# Design review: a minibinder against Helicobacter pylori thiol peroxidase

The binder covers a surface of Helicobacter pylori thiol peroxidase made largely of loops, with a short stretch of helix and a few strand residues. Aromatic and aliphatic side chains lie there among small polar groups and a few charges.

Target sequence: MQKVTFKEETYQLEGKALKVGDKAPDVKLVNGDLQEVNLLKQGVRFQVVSALPSLTGSVCLLQAKHFNEQAGKLPSVSFSVISMDLPFSQGQICGAEGIKDLRILSDFRYKAFGENYGVLLGKGSLQGLLARSVFVLDDKGVVIYKEIVQNILEEPNYEALLKVLK

The starting design is a helical minibinder of 63 residues: SNEFYSEAEWRVYDKVHELVPRYMGKEMGREEIIREIERMLAREKSPKVREYLINALIVIRRQ

Folding the sequences together gives this model.
Amino acid sequence: MQKVTFKEETYQLEGKALKVGDKAPDVKLVNGDLQEVNLLKQGVRFQVVSALPSLTGSVCLLQAKHFNEQAGKLPSVSFSVISMDLPFSQGQICGAEGIKDLRILSDFRYKAFGENYGVLLGKGSLQGLLARSVFVLDDKGVVIYKEIVQNILEEPNYEALLKVLK
Amino acid sequence: SNEFYSEAEWRVYDKVHELVPRYMGKEMGREEIIREIERMLAREKSPKVREYLINALIVIRRQ
């Protein structure tokens, strides 16, 4: 079972682990207007699909701002950020920080992303939130890159991610 | 509390987390959820939580 850390806590990840080569499952998520949307997009070269614990955290916000900048430079790549935050909280934070080039989606209603991507945090102070993770899907929805960030307080490997998107 | 939410914030967010699915599933009417959020806002002193509740009202009232 895959594990991650947060301060003095170690978390077991729950759900169905997804690996490189798998066809990524589509799931229903909720956007800032309380509309249910499908995660998977068609007609893009790559999809970057990244979960994180909460946009209220400073590291999560740094990640989202970095992805927002990259999304502006890569029009053939869709960037989605998923958290368990309620859509109103996501909207509040993204509005204040000028994050406009990402899809910001909530897994709060069905919890299907955490379950089907295997990134749901188990027992601990962050139980029920999503581990910091990055998946890249090709134009057929196949996983071609996966990172589970081992220390939740660290940002993902942006250099490795960008190499995949070339 | 944790790095992401204080105990007081969790309590409010947890309550809204219970209401919003009921509203989206049409088990709770638009005016009913607005009234519930307005009650929470009336008692709330935290600027961060007040802004969250105000934003929730804006989104729901537009629907």

All structures are computer models, and each effect on binding is predicted by evaluating the modelled interface, not measured. Every trial modifies the template, meaning the best design so far. Target residues are labelled as such, and all others belong to the binder.

## 1. K48L/E51G/Y52M

K48L/E51G/Y52M, in helix 3, is predicted to be beneficial. M52 keeps the tyrosine's contacts with target F88 and S89, while L48, like the lysine, only grazes the surface. G51 gives up the glutamate's hydrogen bond to target Q92.

Elsewhere, Y13 gains a hydrogen bond to the backbone of target L86, Y5 switches its hydrogen bond from target D85 to S89, and F4 loses its backbone bond to target T56. Less polar side chains may suit this area, but no single substitution can be credited. All three enter the template.

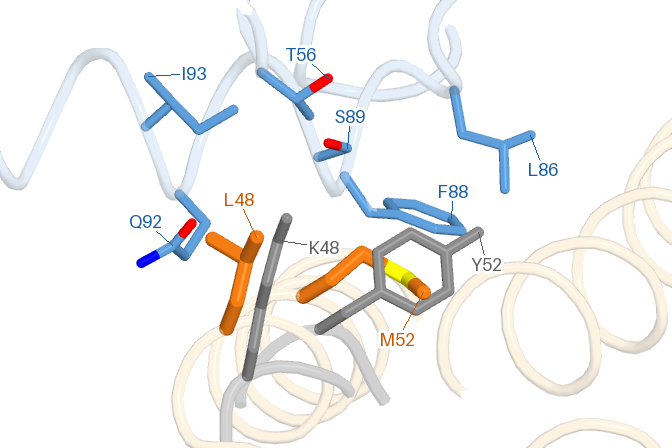
Y52M and K48L near target F88, S89, Q92 and I93, with old side chains in gray, new ones in orange and target residues in blue. Here and below, any dashes link polar atoms that lie close in one sampled model; the description keeps to bonds found in a majority of the models.

## 2. H17R/I60L

The prediction for H17R/I60L is beneficial, and both are carried forward. In helix 1, R17 retains the histidine's contact with target L86 but loses target F108. In helix 3, L60 rests against target F88 as the isoleucine does. F4 also picks up target G57, though these small shifts do not clearly explain the gain.

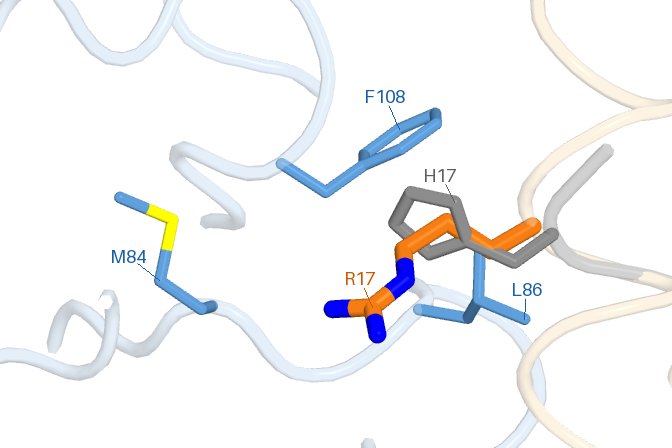
H17R beside target M84, L86 and F108.

## 3. G51D/A56M

Combining G51D and A56M in helix 3 is predicted to be neutral, so the template stands. D51 only brushes target Q92, and M56 meets target F88, which alanine already reaches. N2 gains contacts with target S125 and L126 while Y5 and Y13 lose hydrogen bonds, changes that may offset each other.

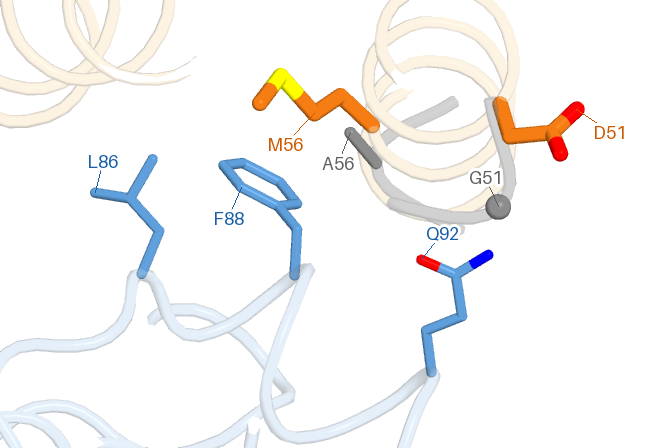
A56M and G51D with target L86, F88 and Q92.

## 4. V20L

V20L, in helix 1, is predicted to be beneficial and joins the template. Leucine preserves the valine's packing against target F88 and F108 and also reaches target L34. The longer side chain plausibly fills more of the space among these hydrophobic residues.

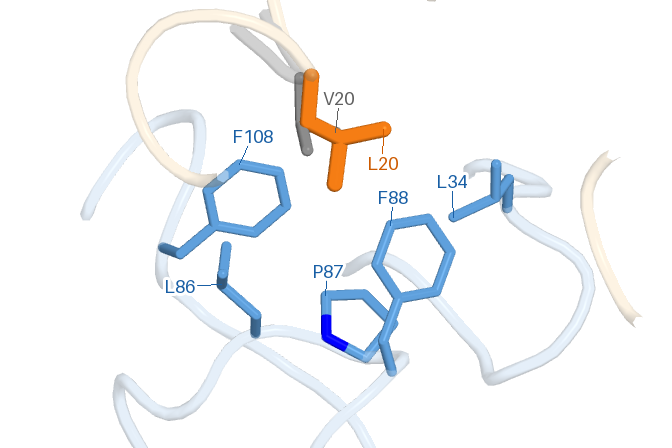
V20L among target L34, F88 and F108.

## 5. L20V/L60I

The double reversion L20V/L60I has a neutral predicted effect. V20 loses target L34, I60 stays against target F88, and L48 gains packing with target T56 and I93. Gains elsewhere may mask the loss at position 20, but the result suggests that leucine's advantage there depends on context. The template keeps both leucines.

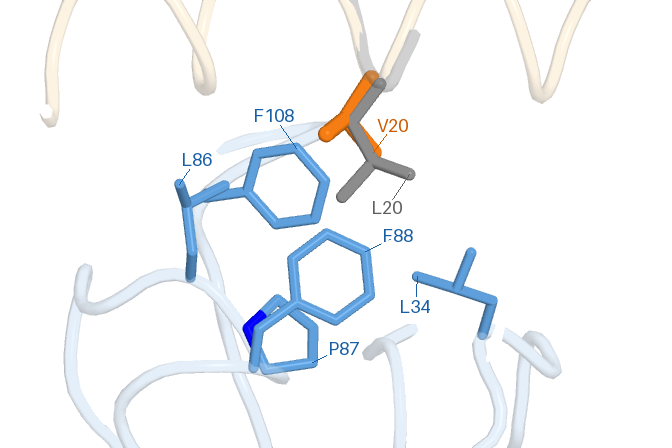
L20V with target L34, F88 and F108.

## 6. Y13I/V16L/M24Y

In helix 1, Y13I/V16L/M24Y is predicted to be neutral and is not retained. I13 still touches target L86 but loses target D85 and, lacking a hydroxyl, the hydrogen bond to the target backbone. L16 keeps target L86 and F88, while Y24 exchanges target V30 for F108 and stays against target R109. This face of the helix appears to tolerate some variety among largely hydrophobic side chains.

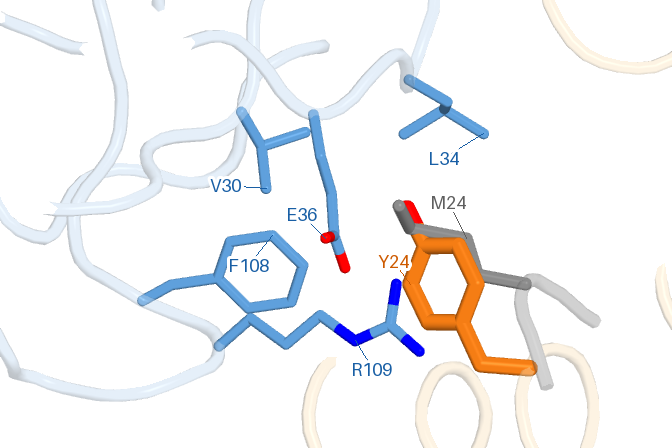
M24Y near target V30, F108 and R109.

## 7. G51Q/N55L/L60W

G51Q/N55L/L60W is predicted to be strongly deleterious, and the template is unchanged. The variant cannot be placed reliably on the target, so its contacts are unknown. In the template, N55 hydrogen-bonds to the backbone of target F88, and L60 lies against the same residue. A leucine side chain cannot make that bond and tryptophan may crowd the site, but the trial does not separate these possibilities from an effect of G51Q.

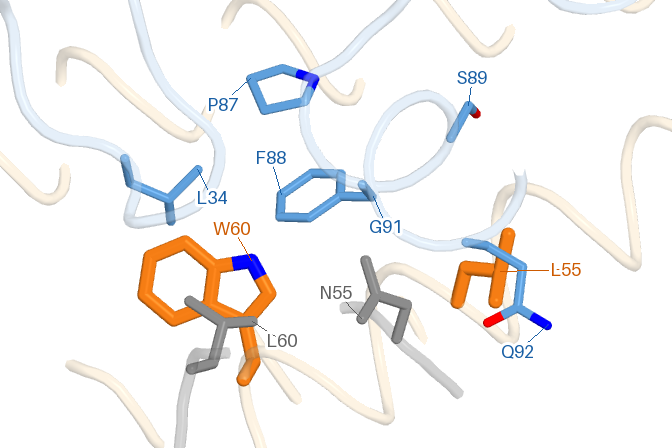
N55L and L60W with target L34, F88 and Q92.

## 8. F4S

For F4S, in the N-terminal loop, the prediction is strongly deleterious. The template's phenylalanine sits among target F6, P53, S54, G57 and L126, whereas the serine variant has no dependable binding geometry. The ring probably anchors this end of the binder by burying surface that a small polar group cannot cover. F4 stays.

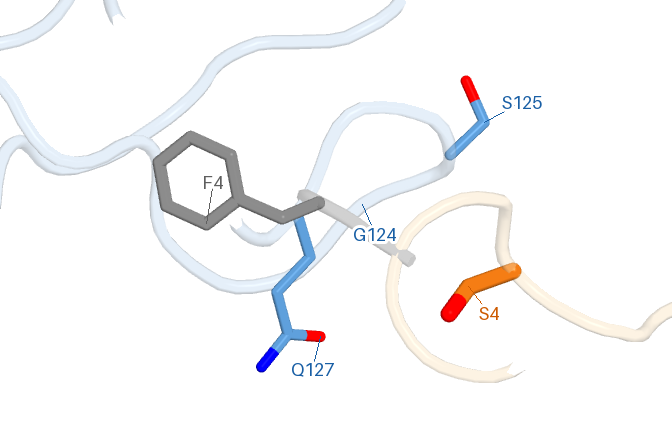
F4S, with the old binder overlaid on the new pose and target G124, S125 and Q127 drawn.

## 9. L48M/N55F

The helix 3 pair L48M/N55F is predicted to be strongly deleterious and is discarded. The modelled complex is too uncertain to assign contacts. Because L48 only skims target Q92 in the template, while N55 bonds to the target backbone, N55F is the likelier cause. Trial 7 also puts a hydrophobic residue here, although neither trial isolates it.

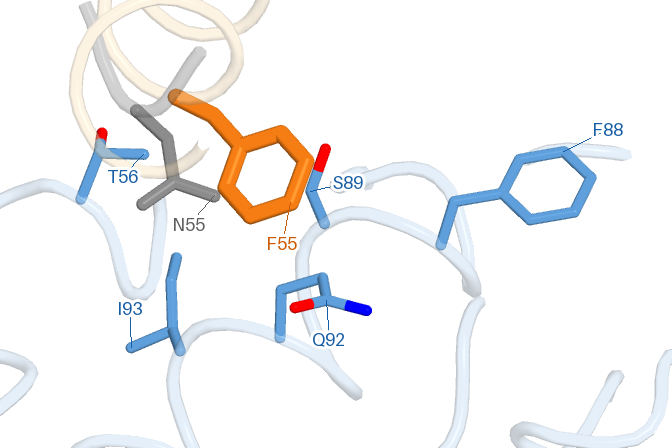
N55F near target F88, S89 and Q92.

## 10. E3P

E3P is predicted to be beneficial and becomes part of the template. The glutamate makes only glancing contact with target K7 and T56, whereas proline settles against target S125 and L126. Neighbouring F4 adds target T56 and L129, although Y5 and Y13 lose some contacts. Proline offers a nonpolar ring and restricts the backbone, which may help seat the N-terminal loop.

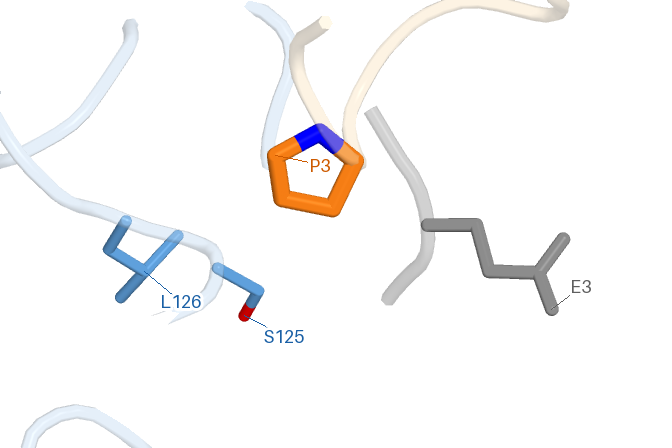
E3P beside target S125 and L126, with the old binder superimposed on the new pose.

## 11. P21L/L48M/N55R

Together, P21L/L48M/N55R are predicted to be neutral, and none is kept. Position 21 moves from target F108 to R109, and M48 packs against target T56. R55 loses the asparagine's hydrogen bond but lies along target F88, G91 and Q92. That bond thus appears dispensable, so its loss alone is unlikely to explain trials 7 and 9.

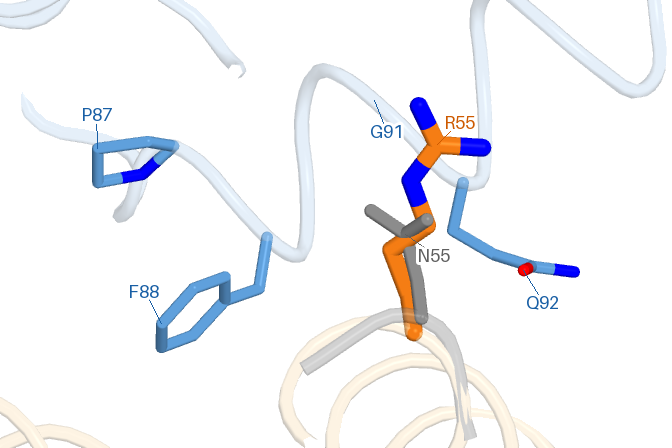
N55R with target F88, G91 and Q92.

## 12. Y13V/N55Q

Y13V/N55Q comes out neutral in the prediction, leaving the template as it is. Both positions give up hydrogen bonds to the target backbone. V13 still touches target L86, and Q55 spreads across target F88, G91 and Q92. That broader packing may compensate for the missing bonds.

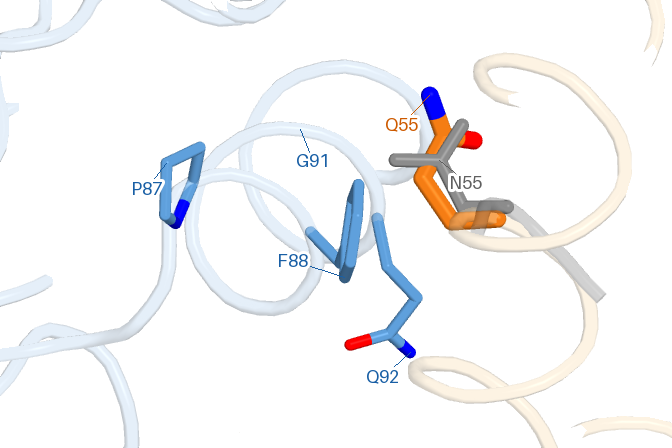
N55Q beside target F88, G91 and Q92.

## 13. P3E/G29S/N55K

P3E/G29S/N55K is predicted to be deleterious and is set aside. E3 loses the proline's packing with target S125 and L126, and F4 loses target S54, G57 and L126 while finding other contacts. K55 rests only on target G91, without the backbone hydrogen bond. Loop position 29 has no lasting target contact with either residue. The result fits a role for proline in positioning F4, though lysine may share the responsibility.

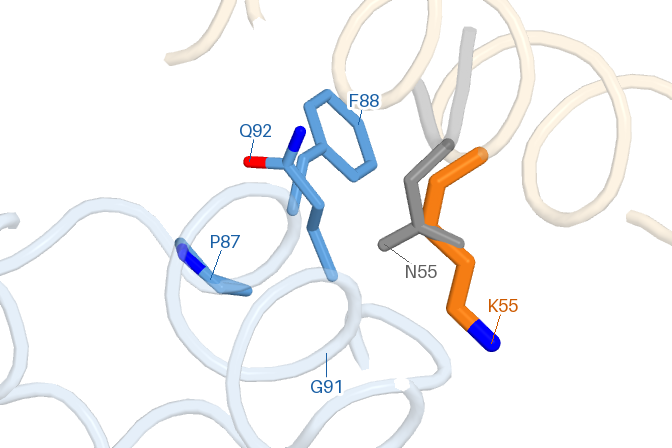
N55K near target F88, G91 and Q92.

## 14. F4N

On its own, F4N is predicted to be strongly deleterious, so phenylalanine remains. In the template the ring contacts target P53, S54, T56, G57, L126 and L129, but with asparagine no trustworthy arrangement of the complex emerges. As with serine, a smaller polar side chain seems unable to replace the ring's packing.

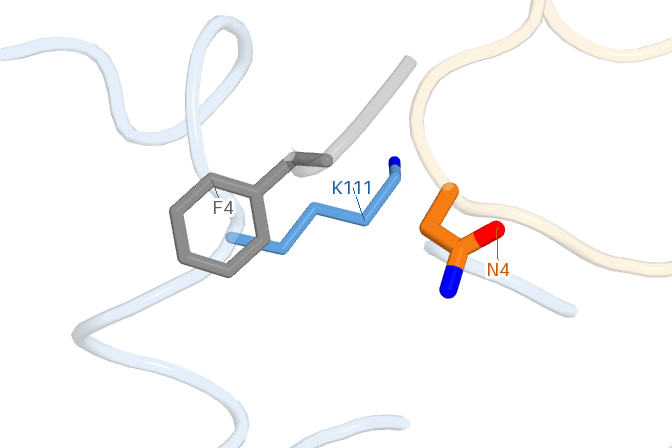
F4N, with the old binder laid over the new pose and target K111 drawn.

## 15. I33F/N55Q

The prediction for I33F/N55Q is slightly beneficial, and both are adopted. From helix 2, where the isoleucine makes no consistent target contact, F33 reaches target F88, while L60 loses its contact with that ring. Q55 again trades the hydrogen bond for packing along target F88, G91 and Q92. The new aromatic contact may supply the small gain, but neither substitution is tested alone.

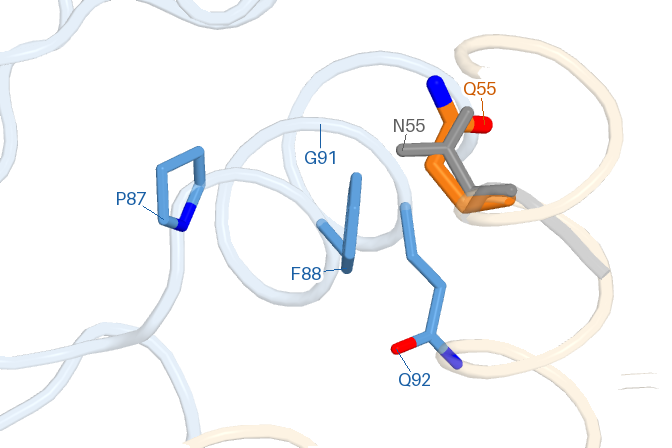
N55Q with target P87, F88, G91 and Q92.

## The best design and what the target favors

The design from trial 15 is the best overall and is predicted to bind far better than the start. It carries E3P/H17R/V20L/I33F/K48L/E51G/Y52M/N55Q/I60L, and its interface is modelled with confidence.

Final sequence: SNPFYSEAEWRVYDKVRELLPRYMGKEMGREEFIREIERMLAREKSPLVRGMLIQALIVLRRQ

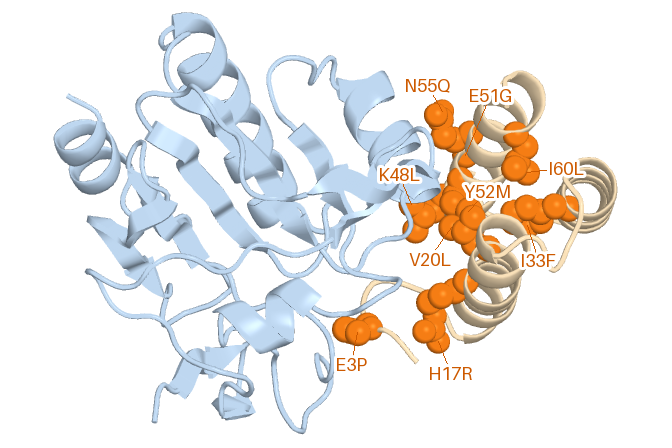
The whole final complex, with the target in pale blue, the binder in pale orange and side chains that differ from the start as orange spheres.

The predictions favor a binder that covers two patches. At the loops around target P53 and L126, they favor phenylalanine at position 4, preceded by proline. At the hydrophobic patch of target L34, L86, F88 and F108, they favor mostly nonpolar packing: V16, L20, F33, M52, A56 and V59 surround target F88, with L20 also reaching target L34 and F108.

Polar contacts complete the modelled interface. Y13 bonds to the backbone of target L86, though aliphatic replacements appear tolerated. R62 forms a salt bridge with target D33 and Q63 bonds to its backbone, but neither position is varied. Position 55 accommodates asparagine, glutamine or arginine, while lysine remains doubtful.

The predictions argue most clearly against small polar residues at position 4. They also argue against leucine or phenylalanine at position 55 and tryptophan at position 60, though more tentatively, since these appear only in combined substitutions.